The target was a bacterial uracil-DNA glycosylase-like domain-containing protein: MKNINENAQYKKVPKPQIQKIHLTHPFAPVFDTYSRVLILGSFPSVISRDEQFYYAHSHNRFWHILATLFTPEIDIRAQDRDAKKQFLLTHHIALWDIVRECDICNSSDSTLSNAKPNDISVILSSAKINAIFCNGRKAYELFIRFFGSQMCETQEIKVFLLPSSSPANARYSLEKLVDSWRVVLNYV

The starting design was a 63-residue minibinder: MEEEYSPREVFLLFIAEILARGRKLTEALFLEFLLEMIEEDEILSESDKEFIERVFSEVRERQ

Here is the predicted structure of the unmutated complex.
Amino acid sequence: MKNINENAQYKKVPKPQIQKIHLTHPFAPVFDTYSRVLILGSFPSVISRDEQFYYAHSHNRFWHILATLFTPEIDIRAQDRDAKKQFLLTHHIALWDIVRECDICNSSDSTLSNAKPNDISVILSSAKINAIFCNGRKAYELFIRFFGSQMCETQEIKVFLLPSSSPANARYSLEKLVDSWRVVLNYV
Amino acid sequence: MEEEYSPREVFLLFIAEILARGRKLTEALFLEFLLEMIEEDEILSESDKEFIERVFSEVRERQ
């Protein structure tokens, strides 16, 4: 009986190490004293951080939704950062994200940890905001977690959950997103 | 209504955005993709996970 040769090389691939990656929000909110609605995401994507401006992933539908609602004859998606800022200000839209800094881990449940919020009172004290719109469920959950006790009836600011503009929100077509986001028009 | 993009398509679009900007696909970027899928409550089938992991490895090897 011949022995099986055990010289076959097997390079054992180790499991990935747990790593924490620290992230910070690298750019300013868009608002002025005439802003009437505030749209909040959770934290900018890597593409948006690279571009230093909001919703830069070419398949994120944020700018398409707003163009359809406010300026259907103008394709704001194709315009530069300054034009997009002016579009927001012209339509009384303030724009920011909830998280100022956080860590992410490469665990099985890849999640934000040690999240610290932006101080949205900077906007709320500067402008009479009638409504806050959270772009996606995560943004809404973070909003309630960080600001929920502060947003009581005495401030008279309504807070809405909107379906996410992210391409990862595969359940929503552009048409469904526009329909869901139309409520923004009621508060500008 | 049917989904506009499958989870596999979302991953391929993410890779295309990264590569178009001259970036390398790193483990850190892959972690950010997975976080986004979790935030959108996208449930990945075992075959979707296998596809995504295989494509991640292939792209990394070619870099």

The site combined a target helix carrying V46, I47, R49, D50 and E51 with a strand at I104 and loops around H57–H59 and S164–A170. From the binder's first helix, V10 and L13 lay against target A168 and H59, while E17 hydrogen-bonded to target S58. From its second helix, L31 rested on target I104, and E32 formed a salt bridge with target R49.

All structures and effects on binding came from computation, and none was measured. Each mutant was compared with the reference, the best design up to that point, beginning with the starting sequence.

The first mutant combined E32R, L35F and E42D and was predicted to bind far worse. Binder E32 had paired with target R49, L35 had touched target T111, and E42 had hydrogen-bonded to the backbone of target A170. The mutant could not be placed reliably, so its contacts were unknown. An arginine facing R49 would turn attraction into repulsion, a plausible cause that these combined replacements could not establish.

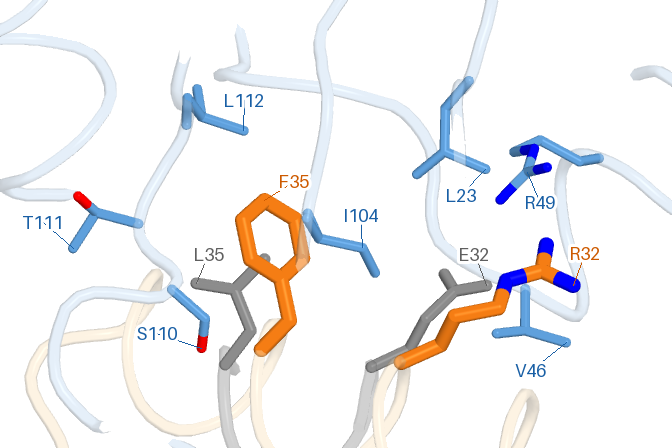
E32R and L35F near target R49, I104 and T111, with old side chains in gray, new ones in orange and target residues in blue. Only one of the repeated predictions is pictured each time, with dashes for its possible hydrogen bonds; the description keeps to bonds found in a majority of the models.

I43E was predicted to be neutral, and the reference stayed. Neither isoleucine nor glutamate at this binder loop position made a lasting contact with the target. Elsewhere, binder V10 and M37 gained packing on target P167 and A168, while binder D41 lost its salt bridge to target R137.

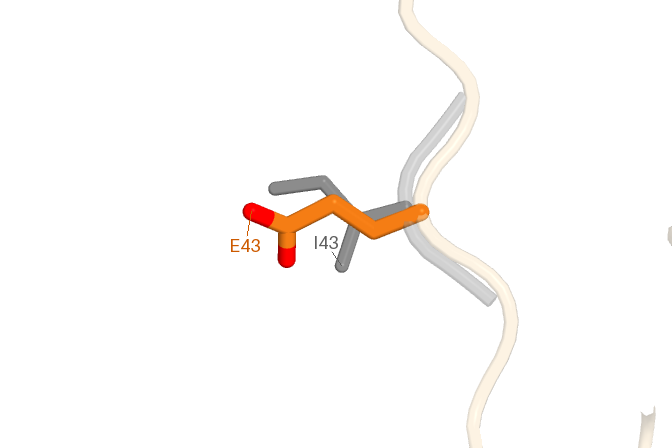
I43E, with no target residue near enough to be drawn.

With Y5F and R60K, computed binding was essentially unchanged, and neither was kept. Binder Y5, in the opening loop, had only grazed target H59, P167 and A170. Phenylalanine, lacking the hydroxyl, settled against H59 to no evident benefit. Position 60, in the third helix, stayed clear of the target with either basic residue.

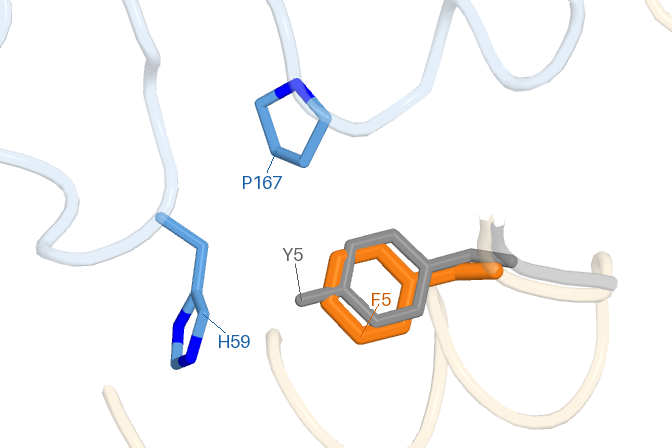
Y5F beside target H59 and P167.

Pairing E17I with E39S was expected to reduce affinity. Binder E17 had lain against target I47 and H57 and hydrogen-bonded to both the side chain and backbone of S58, while binder E39 had leaned on target K138. Isoleucine cannot make those side-chain bonds, and serine is short and uncharged. Either loss might have mattered, but the mutant had no dependable binding mode to inspect.

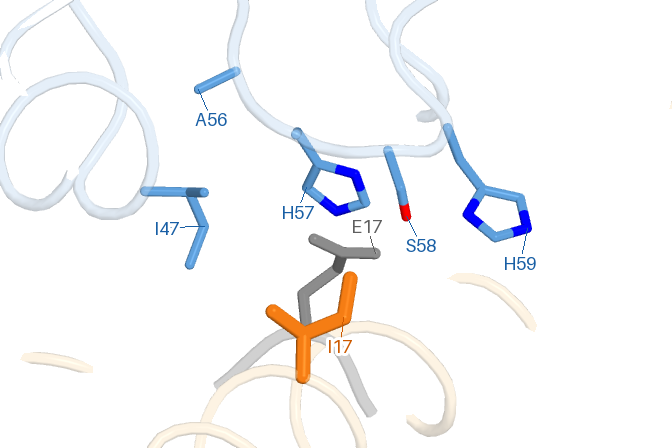
E17I among target I47, H57 and S58.

A28Q was predicted to be beneficial and became the reference. The alanine, in the binder's second helix, had scarcely reached I21 on a target strand, whereas glutamine packed against it. With only one replacement made, the gain belonged to this position, probably because the longer side chain bridged a gap. Even a polar residue can pack through its methylene groups.

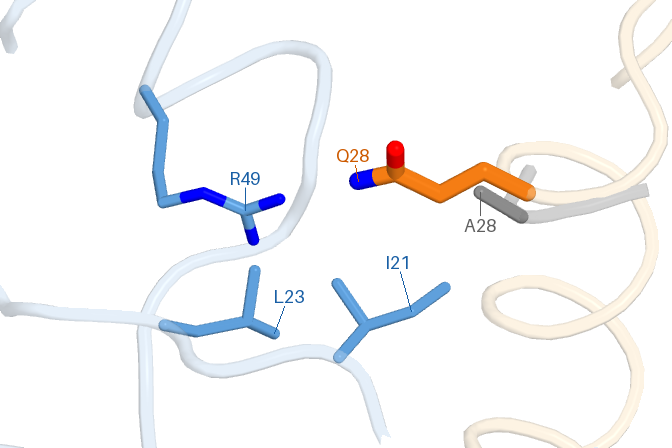
A28Q with target I21, L23 and R49.

A mutant carrying V10A and E32K scored far below the new reference and had no well-defined position on the target. Binder V10 had covered target P167 and A168, and alanine offers less surface for that purpose. Lysine at binder position 32 again put a positive charge where glutamate had paired with target R49. Both were reasonable suspects.

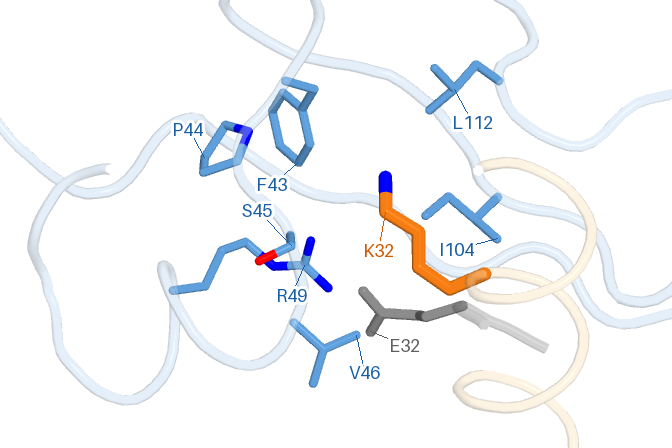
E32K near target V46, R49 and I104.

Computed binding also fell steeply with V10D and E39K, again leaving no trustworthy arrangement of the complex. Aspartate brought a charge to the binder position that had met the nonpolar target P167 and A168, where shedding water would be costly. Lysine replaced the binder glutamate beside target K138, which could have set like charges against each other.

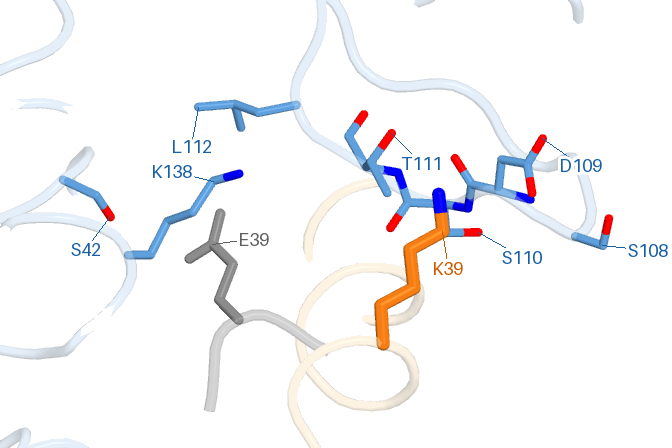
E39K, laid onto the earlier design's pose, near target S42, S110 and K138.

K49L on its own was predicted to be deleterious. This position in the binder's third helix had no persistent target contact before or after. The salt bridge from binder D41 to target R137 disappeared, but it had also done so in the neutral I43E mutant, so the contacts did not account for the decline.

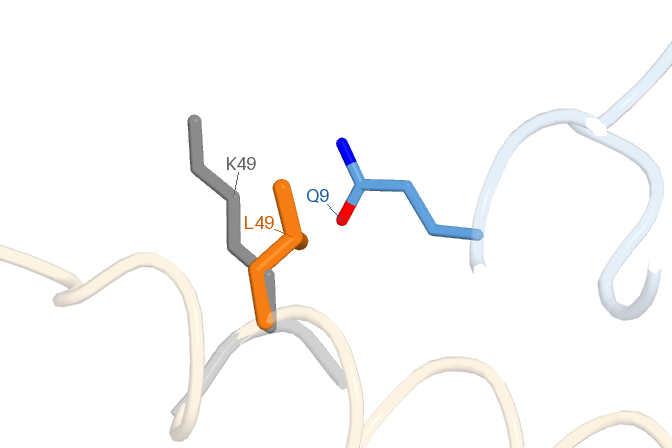
K49L near target Q9.

E27R together with E40R was expected to reduce affinity sharply. Binder E27 had made no regular target contact, but E40, also in the second helix, had hydrogen-bonded to target S164 and packed against A168 and N169. Arginine is bulkier and donates hydrogen bonds where glutamate accepts them, making position 40 the likelier culprit. No credible pose emerged to check this.

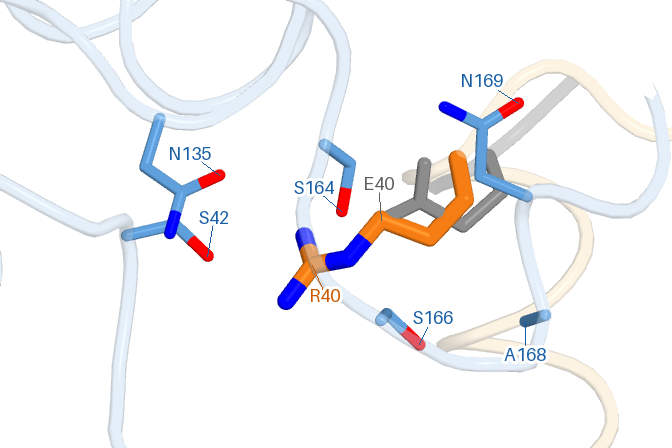
E40R with target S164, S166, A168 and N169.

The F14L and E36Q mutant was predicted to bind worse. Binder position 14 touched the target only faintly with either side chain. Binder E36 had hydrogen-bonded to target S166 and packed on A168, but glutamine merely brushed them. The binder also shifted, its I18 gaining target I47 and its R23 losing packing on target D50, so the cost may have been spread across the interface.

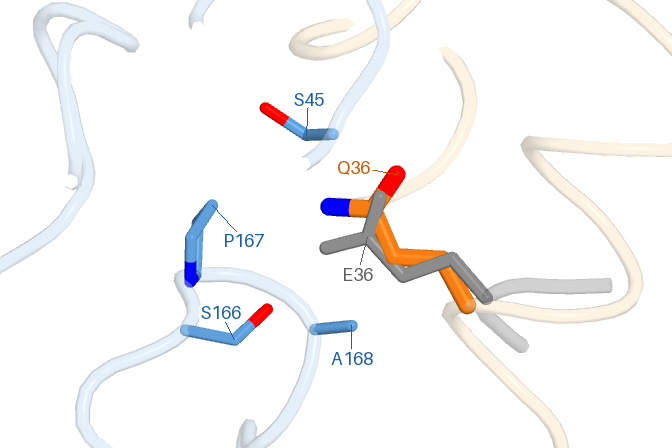
E36Q near target S45, S166 and A168.

Computed binding went up with E3D and V10L, and this mutant took over as the reference. Binder E3 had not engaged the target, whereas the shorter aspartate lay against target S173 and L174 and hydrogen-bonded to the L174 backbone. Leucine preserved valine's contacts with target P167 and A168, offering a larger nonpolar side chain. The new hold in the opening loop may have helped, although the replacements were not tested separately.

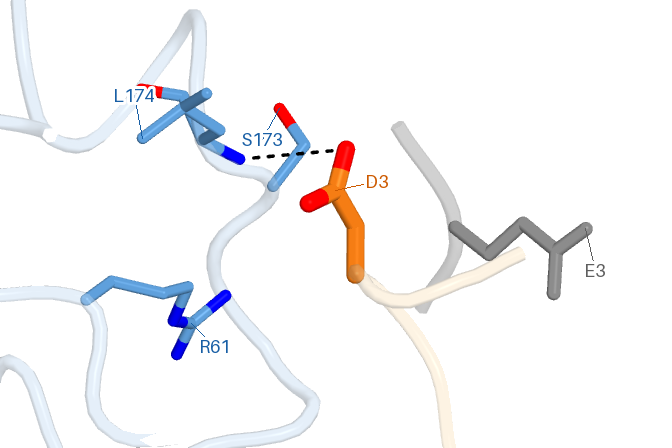
E3D with target R61, S173 and L174.

E4I, I38A and L44Y together were expected to enhance affinity, and all were carried forward. Binder E4 had just skimmed target A170, while isoleucine packed against A170, Y172 and S173. Binder position 38 remained in slight contact with target S110, and position 44 had no stable partner. The added nonpolar packing at position 4 was the most visible explanation, though unproven. Binder E36 lost its hydrogen bond to target S166, suggesting that this bond was dispensable.

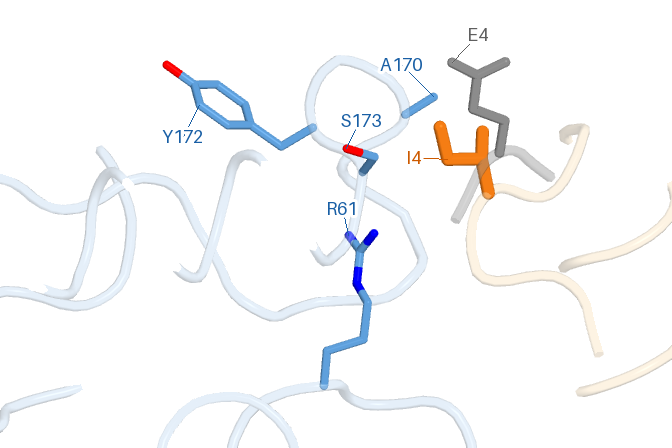
E4I against target A170, Y172 and S173.

The mutant with E32W and A38M was predicted to bind much worse. Tryptophan spread over target L23, F43, S45, V46 and I104 but gave up the salt bridge to R49, and methionine reached target S110. Meanwhile, binder E17 lost its packing on target I47, as did binder L31 on target I104. Added bulk may have displaced useful contacts. Like the arginine and lysine mutants at position 32, this one suggested that the acid mattered.

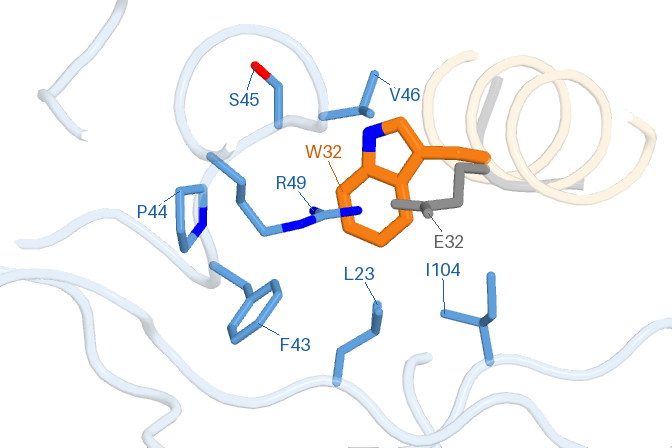
E32W among target L23, F43, V46, R49 and I104.

L13F with K49L scored level with the reference and was not adopted. In the binder's first helix, phenylalanine rested on target H59 just as leucine had. Binder L49 came lightly against target Q9 and K12. Binder E32 and E36 gained contacts with target V46, while binder R21 lost target I47, changes that may have offset one another.

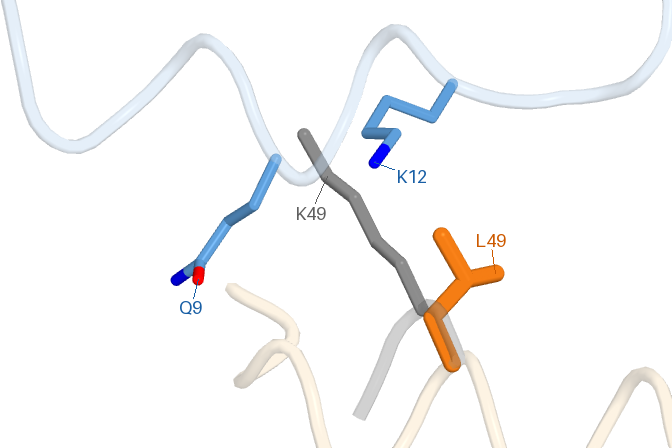
K49L near target Q9 and K12.

Combining E42V with K49L was predicted to be beneficial, giving a new reference. Binder loop position 42 only grazed the target before and after, but L49 now packed against target V13, a nonpolar partner that lysine had not engaged. Binder D3 also gained a salt bridge to target R61 and binder Y5 met target P167, while binder I4 and R21 lost packing on target S173 and I47. Given its earlier outcomes, leucine at position 49 seemed to depend on its surroundings and could not be credited alone.

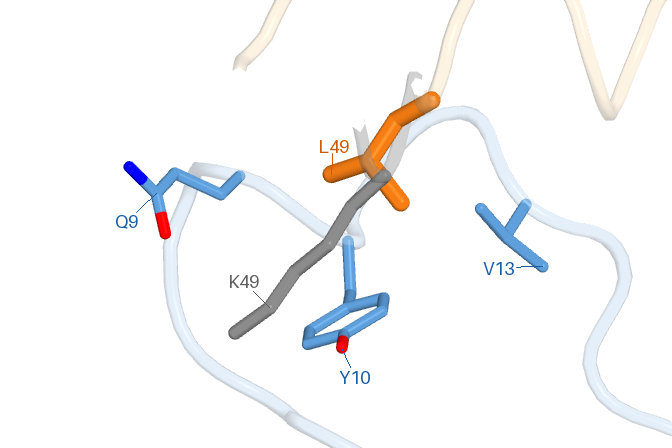
K49L with target Q9, Y10 and V13.

E17K lowered computed binding. Lysine still touched target I47 and hydrogen-bonded to S58, but it lost glutamate's packing on H57 and the bond to the S58 backbone. A backbone NH needs an acceptor, which a carboxylate supplies and a lysine side chain does not, and this may have contributed. New packing of binder R21 on target D50 did not make up the difference.

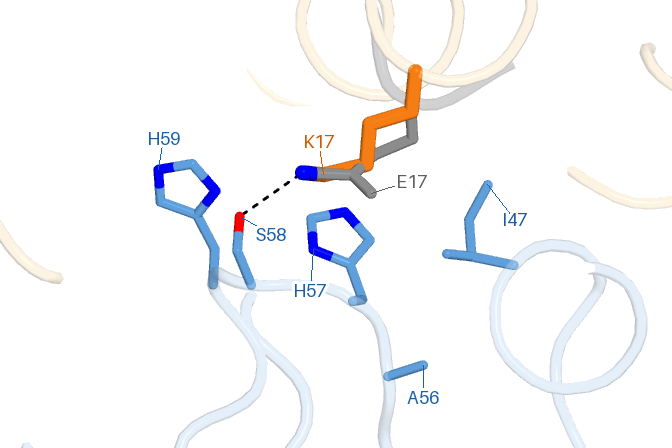
E17K beside target I47, H57 and S58.

A mutant bearing E17N, L35H and Y44V scored below the reference. Asparagine retained glutamate's contacts, including the hydrogen bonds to target S58. Histidine added target L112 to the I104 contact of binder L35, and valine lost tyrosine's faint touch on target Q9 and Y10. The binder moved, and its L49 and E53 came away from target V13 and P14. Hydrogen bonding at position 17 was therefore not sufficient: glutamate's length or charge may have counted, or the other replacements may have been responsible.

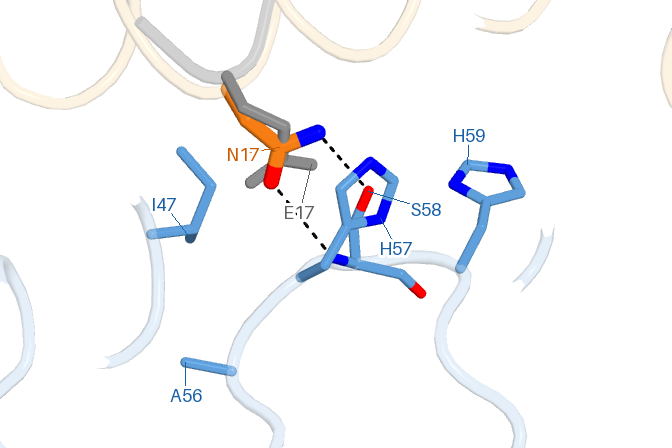
E17N beside target I47, H57 and S58.

I43E, made in this later background, was again predicted to be neutral and was not retained. The binder loop position still had no steady partner, and new packing of binder F30 on target P16 brought no clear advantage.

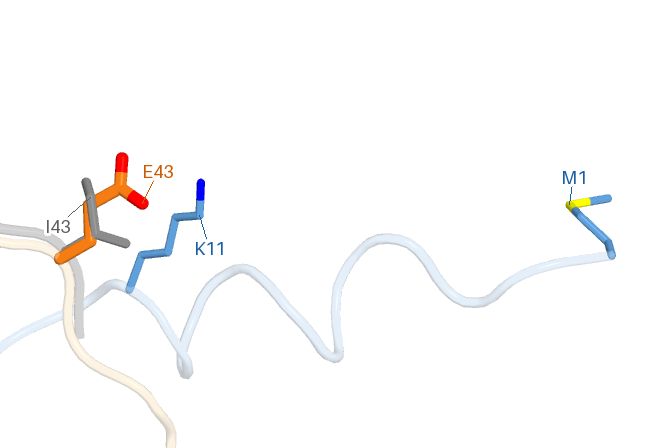
I43E with target M1 and K11.

The best design overall was the mutant that introduced E42V and K49L, which also carried E3D, E4I, V10L, A28Q, I38A and L44Y. It was predicted to bind far better than the starting design, with a confidently modelled interface.

Its sequence was: MEDIYSPRELFLLFIAEILARGRKLTEQLFLEFLLEMAEEDVIYSESDLEFIERVFSEVRERQ

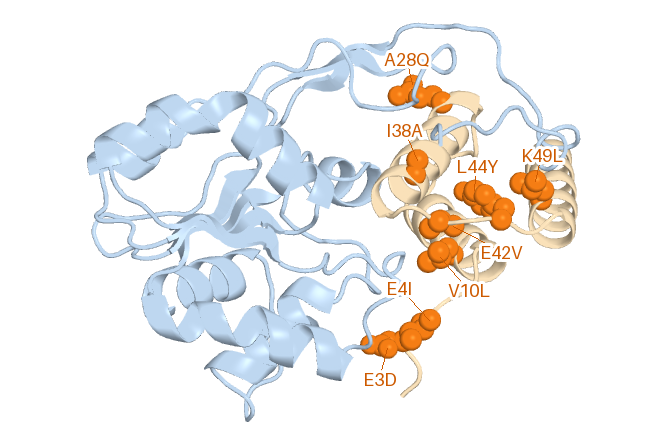
The final complex, with the target in pale blue, the binder in pale orange and side chains that differ from the start as orange spheres.

For this target, the predictions favored acidic residues at the binder's main polar contacts: E17 at target S58, E32 at target R49, E39 by target S42 and K138, and E40 at target S164. Every mutant that altered one of these was predicted to bind worse, although only position 17 was tested alone. Binder R21 and R23 supplied the complementary charges for target E51 and D50 in the final model.

Around that core, the predictions favored side chains that reached nearby surfaces, most clearly binder Q28 on target I21. The preferred combinations also placed binder D3 by target R61 and L174, and nonpolar I4, L10 and L49 on target A170, P167–A168 and V13, respectively. Binder L31 and L35 covered target I104, while positions 43 and 60 appeared tolerant. The designs that the predictions disfavored had positive charge in place of the interface glutamates, a bulky aromatic at position 32, or a small or charged residue at position 10.